Q: The target is the immunity protein Imm1 from Actinomycetes, with this sequence: MTMLSADLPAYGGDGWRHAASWAEVESMIGAALDRGDRNTPGWLQVGRDLETGEPGDFQLRVVADPDAGCAALLWFINVAPEEADDDELAQHLWVTFNPESPLEAPLLASDYDTEHFHDRFTVIDFEQAREALRDFCRSGGQRPQSVQWVAGDYYGRILQRLDVAGAA

The starting minibinder is: MSRKNLLYRAINTIYMKLHESKRKGEDIVFYIEGDFTEKEVEKLRKLLSDLPLEIEPTEDNGLKVIVYR

Co-folded model of the target and the binder:
């Protein structure tokens, strides 16, 4: 059974690959981080439908700078409560949160066009990122609990800083 | 399949397709099957308004999505 699926910069644009053992999962995590590219996000899924290519219930975007040893993560919810209202859809995107991020944190692209970068307070180190990716796979796609998270948007902006003066 | 799950699946499919779009300046067009109401289409447009895409309902109430890259 597929445990993790990924479309990563290390794969050179050849599309999605699949890991079916923990050894393959660890290799895929290493490819996402150690062979990452700060200008090119990678994408991870648990429960991807191999016939249709539809994502499962959980997805995660990772952008990593292996030279700086840091990354930023975006976690997605694909299943809504039956009672979700119109405004609850804006809370289906979560970004890593590191209030200790230094001012010189690298710019990590949220999209291929490199005009959009993660908020610097979403940048975590590789030790945290690796453990978070392991937790994502181990839990079946749940939001990793080994790092902090805040509500964000597709471009890696922190919504709390957009709505109120940031206290980070 | 519940209506709200169809909506969330559509959103996440769109995000994935944005990722898979690798050509700048070329439109990518794809279709999402479903039975989306006009209110649901407007919710999607509002939610995704910051993204380089347009959403149009189809005659069978699915979605036509145009991604501008």
């Amino acid at each position: 059974m597929t445990m993790l699926s990924a479309d990563l910069p290390a794969y050179g644009g050849d599309g999605w690959r699949h890991a079916a053992s923990w050894a393959e999962v660890e290799s895929m995590i290493g490819a996402a981080l150690d062979r990452g590219d700060r200008n090119t996000p990678g994408w991870l899924q648990v429960g991807r439908d191999l016939e249709t290519g539809e994502p499962g219930d959980f997805q995660l975007r990772v952008v990593a700078d292996p030279d700086a040893g840091c990354a930023a993560l975006l976690w997605f919810i694909n299943v809504a409560p039956e009672e979700a209202d119109d405004d609850e859809l804006a809370q289906h995107l979560w970004v890593t949160f590191n209030p200790e991020s230094p001012l010189e944190a690298p710019l990590l692209a949220s999209d291929y066009d490199t005009e959009h970068f993660h908020d610097r307070f979403t940048v975590i180190d590789f030790e945290q990122a690796r453990e978070a990716l392991r937790d994502f796979c181990r839990s079946g796609g749940q939001r990793p609990q080994s790092v902090q998270w805040v509500a964000g948007d597709y471009y890696g902006r922190i919504l709390q800083r957009l709505d109120v003066a940031g206290a980070a | 399949m519940s209506r709200k799950n169809l909506l969330y699946r559509a959103i996440n499919t769109i995000y994935m397709k944005l990722h898979e779009s690798k050509r700048k300046g070329e439109d990518i067009v794809f279709y999402i099957e479903g039975d989306f109401t006009e209110k649901e289409v407007e919710k999607l447009r509002k939610l995704l308004s910051d993204l380089p895409l347009e959403i149009e309902p189809t005659e069978d109430n699915g979605l036509k999505v145009i991604v501008y890259r």

A: Every effect described here comes from computed structures and their computed ranking, and none is confirmed by experiment.

Q: What do Y8W, R9H and E20Y do in the binder's first helix?

A: This design underperforms the start in silico. W8 keeps much of the tyrosine's packing but loses target L89. H9 trades a salt bridge with target E54 for contact with P55, and Y20 loses the glutamate's bonds to target W16 and R48. Any of these losses could matter.

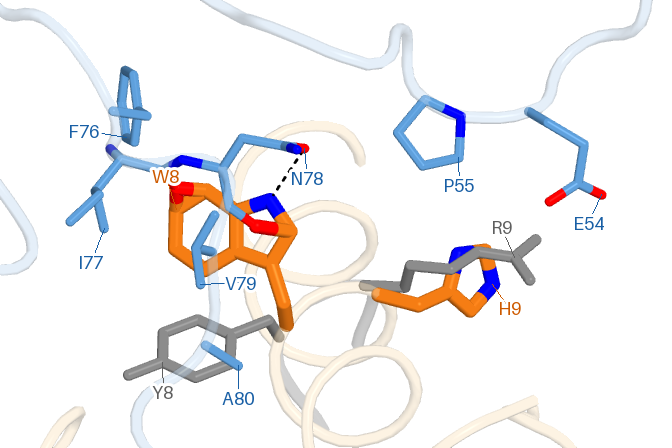
Y8W and R9H near target E54, P55 and V79, with old side chains gray, new ones orange and target residues blue. These views use one predicted model apiece and draw its polar contacts as dashes; the description keeps to bonds found in a majority of the models.

Q: What about K4T, Y15L and H19Y?

A: Predicted affinity decreases. Each mutation removes a hydrogen bond to the target: K4's to the A84 backbone, Y15's to H92 and H19's to D7. The smaller L15 also reaches less of the aromatic patch, missing target W43.

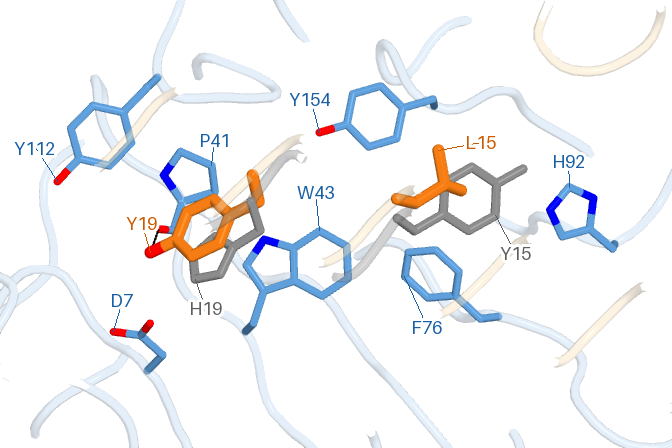
Y15L and H19Y with target D7, W43, F76 and H92.

Q: And R9Y, H19R and L51A?

A: The combination is predicted to be harmful. R19 gains a salt bridge with target D7, but Y9 reduces the one with E54 to a hydrogen bond. In a binder loop, A51 only grazes target Y155, whereas leucine lies against both Y154 and Y155. The lost packing may outweigh the new charge pair.

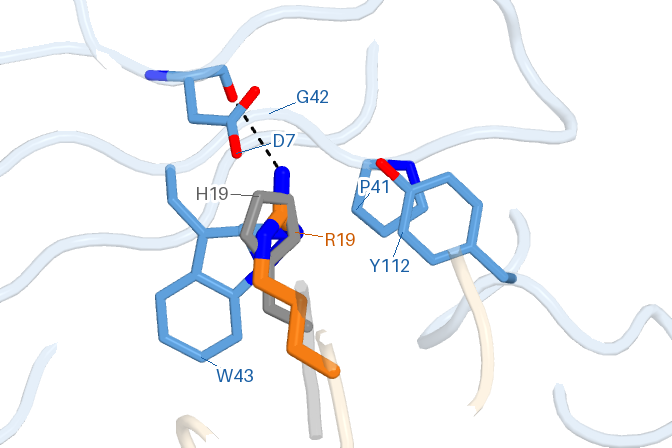
H19R beside target D7, W43 and Y112.

Q: How do Y8H, H19V and S21W fare?

A: They underperform badly in silico, and no reliable binding arrangement emerges. S21 has no stable contact to lose, so plausible causes are replacing Y8, which lies along target N78 to A80, and H19, which bonds to target D7.

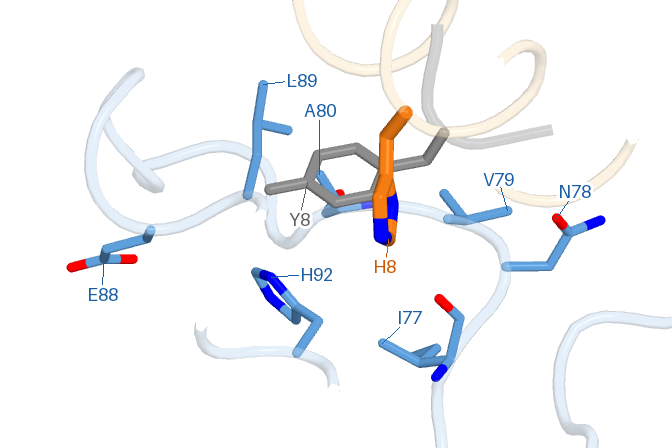
Y8H with target V79, A80, L89 and H92.

Q: What happens with T13F, H19Q and G34D?

A: Predicted affinity falls. Binder position 13 only brushes target P55 either way, and loop position 34 makes no lasting contact. Q19 keeps target W43 but loses D7 and Y112, making it the likeliest cause.

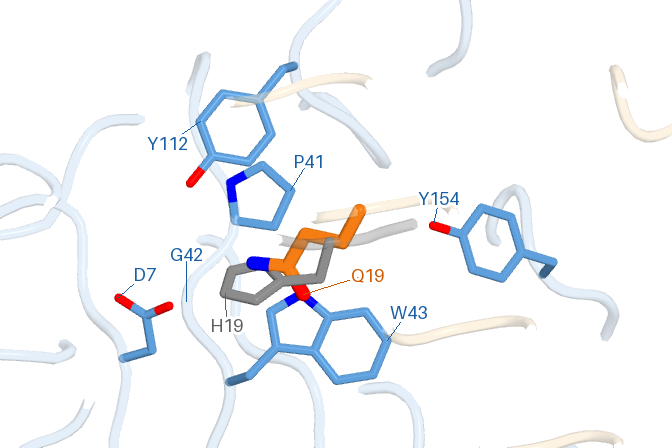
H19Q near target D7, W43 and Y112.

Q: What does L51M do alone?

A: It is predicted to be harmless, with no real gain, so the start remains the running best. Methionine rests on target Y154 and Y155 as leucine does, suggesting that either sizeable hydrophobic side chain suits these rings.

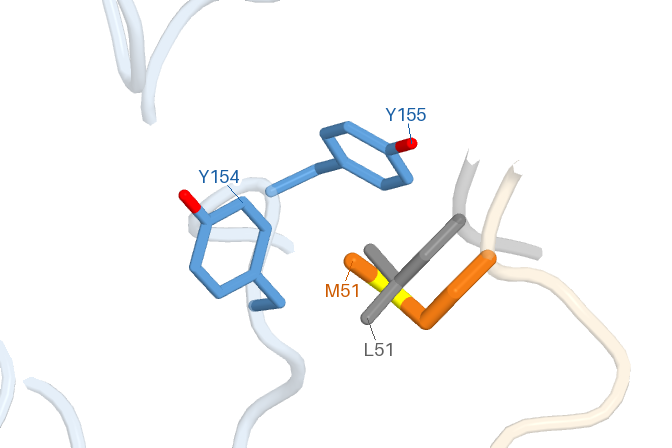
L51M against target Y154 and Y155.

Q: How about K4A, R9Y and Y15T?

A: Predicted affinity is about unchanged, and the mutations are not kept. A4 shifts from target A80 and A84 to L89, and Y9 loses the E54 salt bridge. T15 gives up target H92 and L93 but still touches W43, F76 and Y154, and a new hydrogen bond to Q59 may compensate.

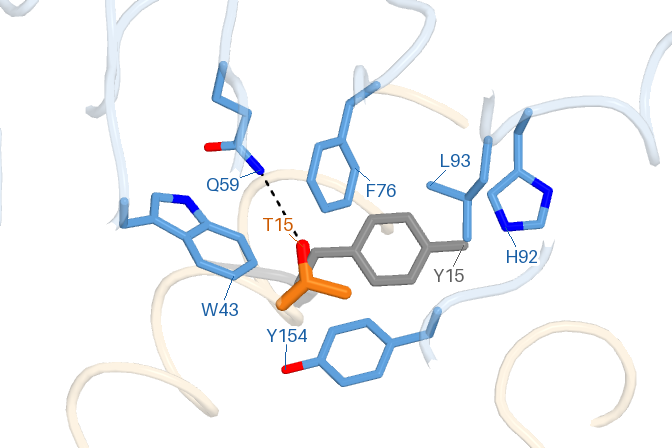
Y15T among target W43, Q59, F76 and Y154.

Q: And Y8F?

A: It performs on a par with the running best in silico and is not adopted. F8 still covers target V79, A80, L89 and H92, so the ring appears to matter more than the hydroxyl here.

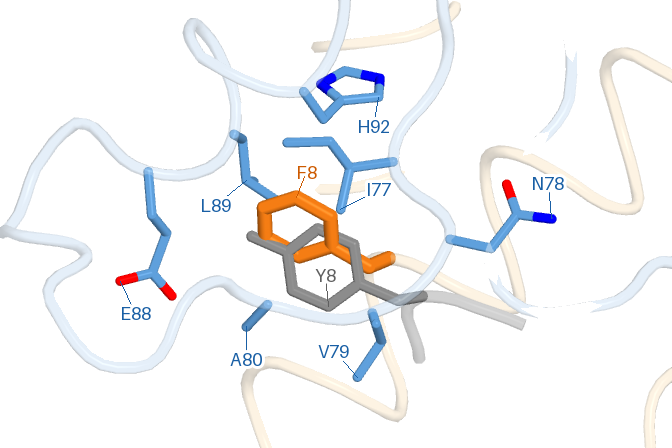
Y8F with target V79, A80, L89 and H92.

Q: What comes of M1K, H19R and L47Y?

A: This design outperforms the start in silico and becomes the running best. R19 keeps target W43 and Y112 and turns the hydrogen bond with D7 into a salt bridge. On the second helix, Y47 retains leucine's packing on target L89 and H92 and adds a hydrogen bond to H92. Position 1 stays out of contact. H19R also appears in an earlier, lower-ranked design, so it cannot take sole credit.

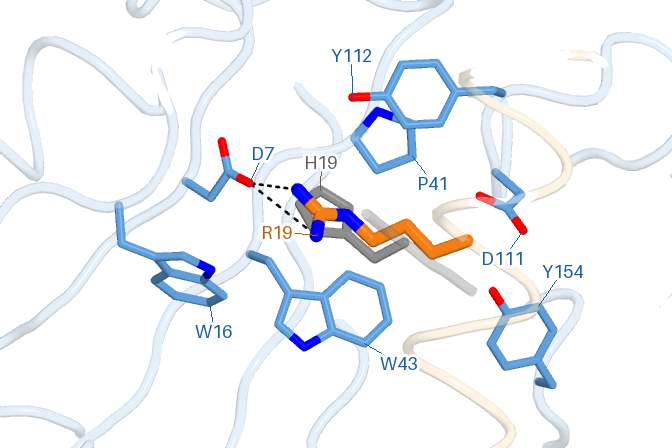
H19R with target D7, W43 and Y112.

Q: On that background, what does L18I do?

A: It is predicted to be harmful. Both side chains touch target Y154, but binder Y8 loses a hydrogen bond to the target A90 backbone, and binder M16 leaves target W43. Branching near the backbone may change how the helix sits.

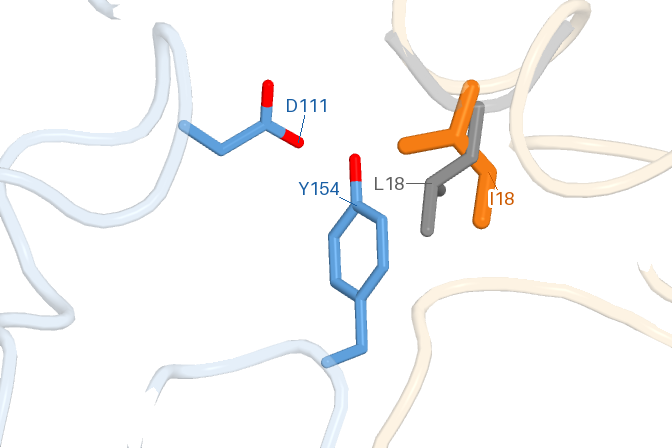
L18I near target D111 and Y154.

Q: And L18F?

A: Predicted affinity decreases sharply. F18 still meets target Y154, while contacts elsewhere reshuffle: binder Y47 loses its hydrogen bond to target H92, and binder Y15 gains one. These exchanges do not explain so large a drop.

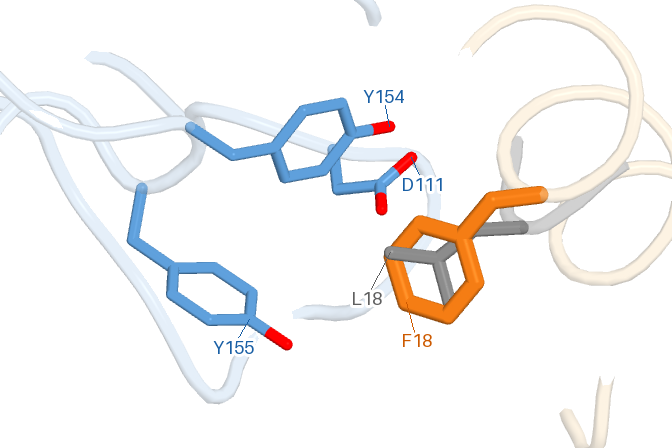
L18F near target D111, Y154 and Y155.

Q: What about Y15T, R23L and L51I?

A: They are predicted to be very harmful, leaving no dependable model of the complex. In the running best, Y15 and L51 both touch target Y154, while R23 pairs with target D7 and leans on Y112. Since an earlier design tolerates Y15T, removing R23's charge is a reasonable suspect, though it is not isolated.

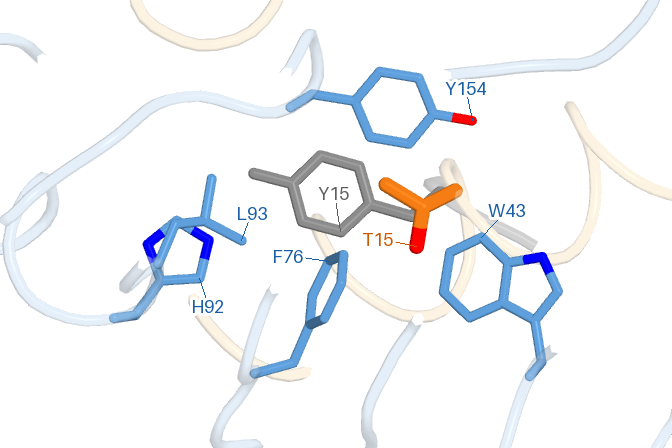
Y15T with target W43, F76, L93 and Y154.

Q: How do K4F, R23E and K43E turn out?

A: Predicted affinity plunges, again without a trustworthy placement. Binder K4 and K43, on separate helices, normally meet the acidic target loop around D86, and R23 pairs with target D7. Removing these positive charges and adding negative ones probably turns attraction into repulsion.

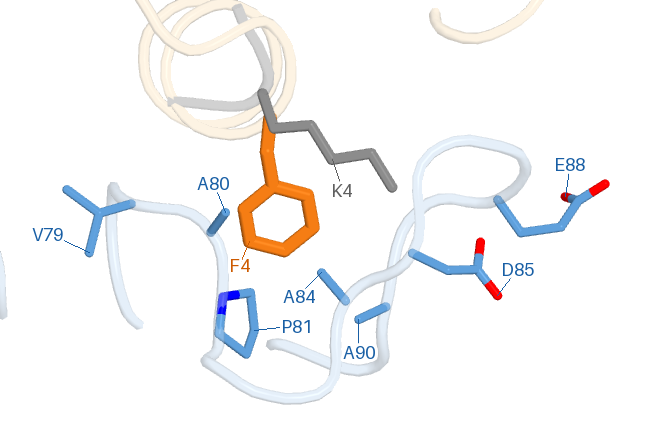
K4F laid onto the earlier design's pose, near target A80, A84 and D85.

Q: And K4E, Y8L and R9Y?

A: The design underperforms severely in silico, and the binder shifts position. E4 barely reaches target D86 and L89, L8 keeps only H92 from the tyrosine's broad footprint, and Y9 loses arginine's links to target D57 and N78. This end of the helix seems to lose its anchoring.

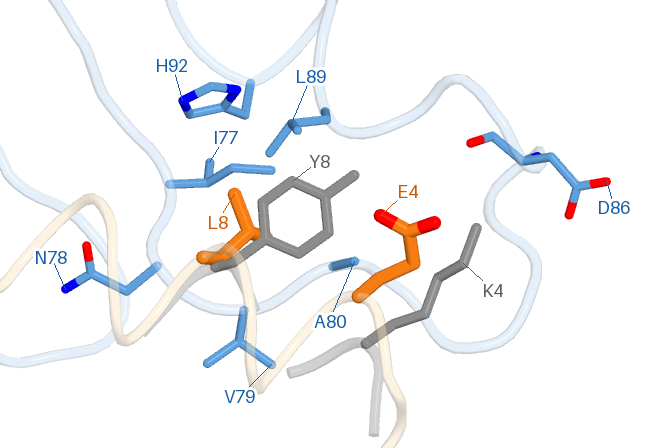
Y8L and K4E with target V79, A80, D86 and H92.

Q: What does N5Y do?

A: Predicted affinity goes down. Y5 gains a hydrogen bond to target D57 and packs on N78, but gives up asparagine's bond to the A80 backbone. Binder R9 also loses its backbone bond with target N78, so the ring may disturb a close fit along this loop.

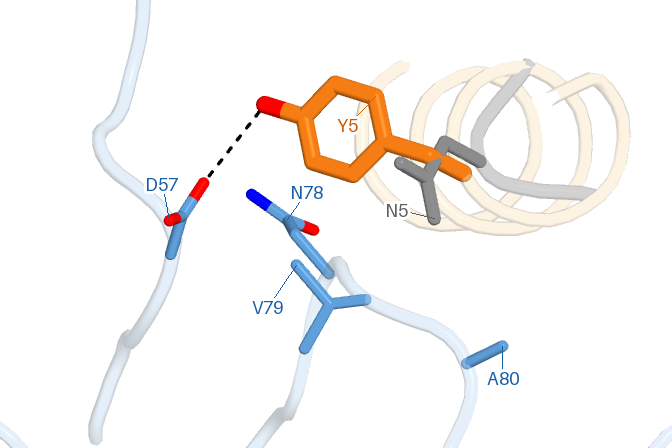
N5Y with target D57, N78, V79 and A80.

Q: What about L18F, L51M and Y68F together?

A: They are predicted to be helpful, and this design becomes the running best. F18 touches target Y154 and M51 touches Y154 and Y155, just as the leucines do, while position 68 stays off the interface. The contacts do not explain the gain. Given how poorly L18F does alone, F18 and M51 may fit best as a pair, but a role for Y68F cannot be excluded.

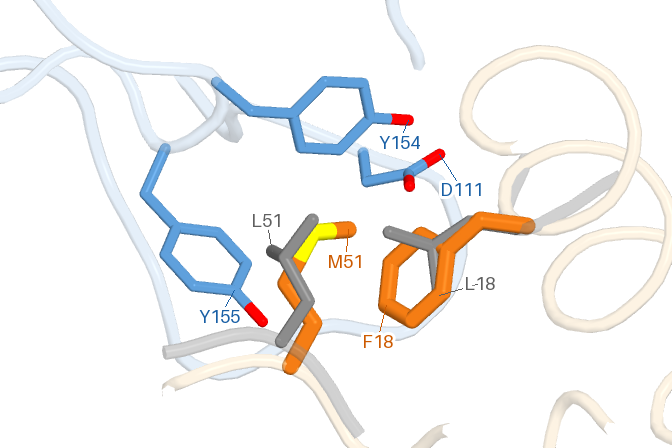
L51M and L18F with target D111, Y154 and Y155.

Q: From there, how do L7I, R19Q and K22I fare?

A: Predicted affinity decreases steeply. Binder I7 mostly slips off target L89. Q19 hydrogen bonds to target W43 but loses the D7 salt bridge, and I22 moves from target D111 toward D113 while keeping Y112. Stripping positive charge from this acidic region probably contributes.

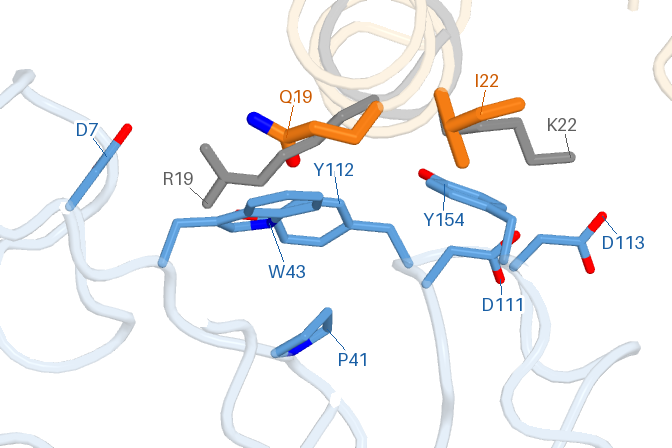
R19Q and K22I near target D7, W43, D111 and Y112.

Q: And K4E, L7F and R9T?

A: The set is predicted to be strongly harmful. E4 replaces a salt bridge to target D86 with a like-charge encounter, and T9 loses the salt bridge to target D57 and the backbone bond to N78. F7 keeps leucine's contact with target L89, which points toward the charge changes.

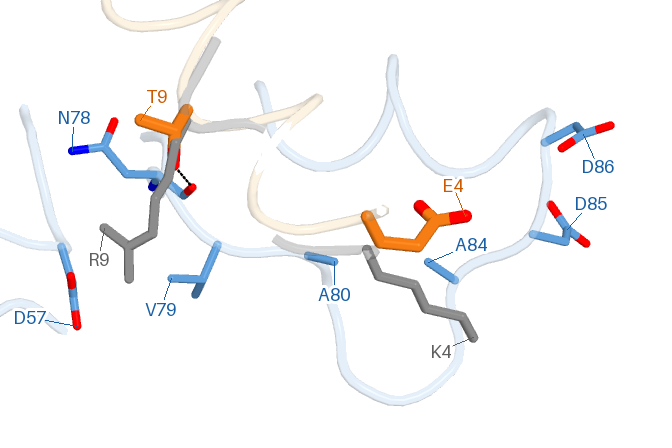
K4E and R9T with target D57, N78 and D86.

Q: What does N12Y do?

A: It outperforms the running best in silico and is kept. Asparagine hydrogen bonds to target Q59 and touches N78. Tyrosine reaches further, bonding to Q45 and packing on P55, Q59, F76 and N78, while binder Y15 gains contact with target F76. Filling this space with a polar-tipped ring apparently outweighs the loss of binder I11's packing and Y47's hydrogen bond at target H92.

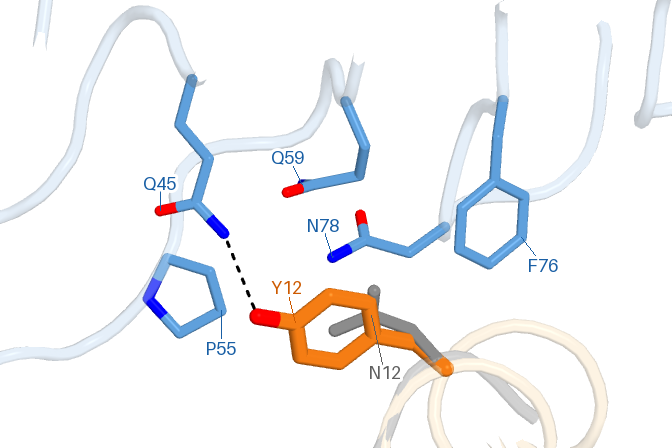
N12Y among target Q45, P55, Q59, F76 and N78.

Q: Which design is best overall?

A: The one just described, which far outperforms the start in silico and has a confidently modelled interface. It carries M1K, N12Y, L18F, H19R, L47Y, L51M and Y68F: KSRKNLLYRAIYTIYMKFRESKRKGEDIVFYIEGDFTEKEVEKLRKYLSDMPLEIEPTEDNGLKVIVFR

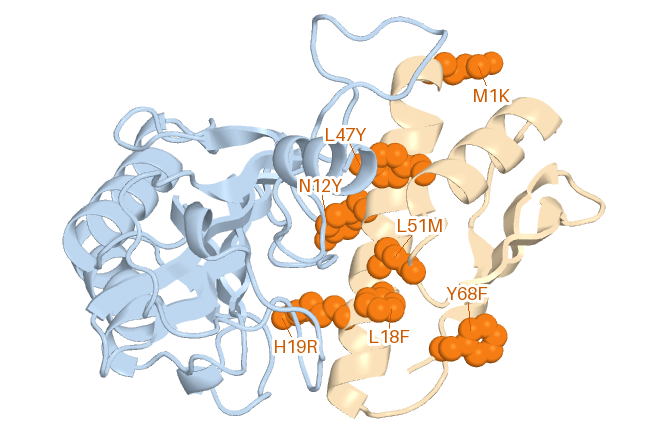
The whole final complex, with the target pale blue, the binder pale orange and side chains that differ from the start as orange spheres.

Q: What does this target want from a binder?

A: The predictions favor a first helix with an aromatic middle and positive charge at both ends. Binder position 8 suits tyrosine or phenylalanine against target V79, A80, L89 and H92. Tyrosine at 12, reaching target Q45 and F76, is the only gain traced to a single mutation. Y15 covers target F76, L93 and Y154, though threonine is tolerated in one setting.

Hydrophobic side chains at binder positions 18 and 51 cover target Y154 and Y155, with F18 favored only alongside M51 and F68. Binder Y47 rests on target L89 and H92. Around this core, the models favor binder R19 and R23 at target D7, K22 near target D111, and K4 and K43 toward the target's acidic loop.

They argue against acidic residues at binder positions 4, 23 and 43, glutamine at 19, and shrinking 8 or 51, although that evidence comes from combined mutations. They also disfavor replacing N5 with tyrosine, or changing L18 alone to isoleucine or phenylalanine.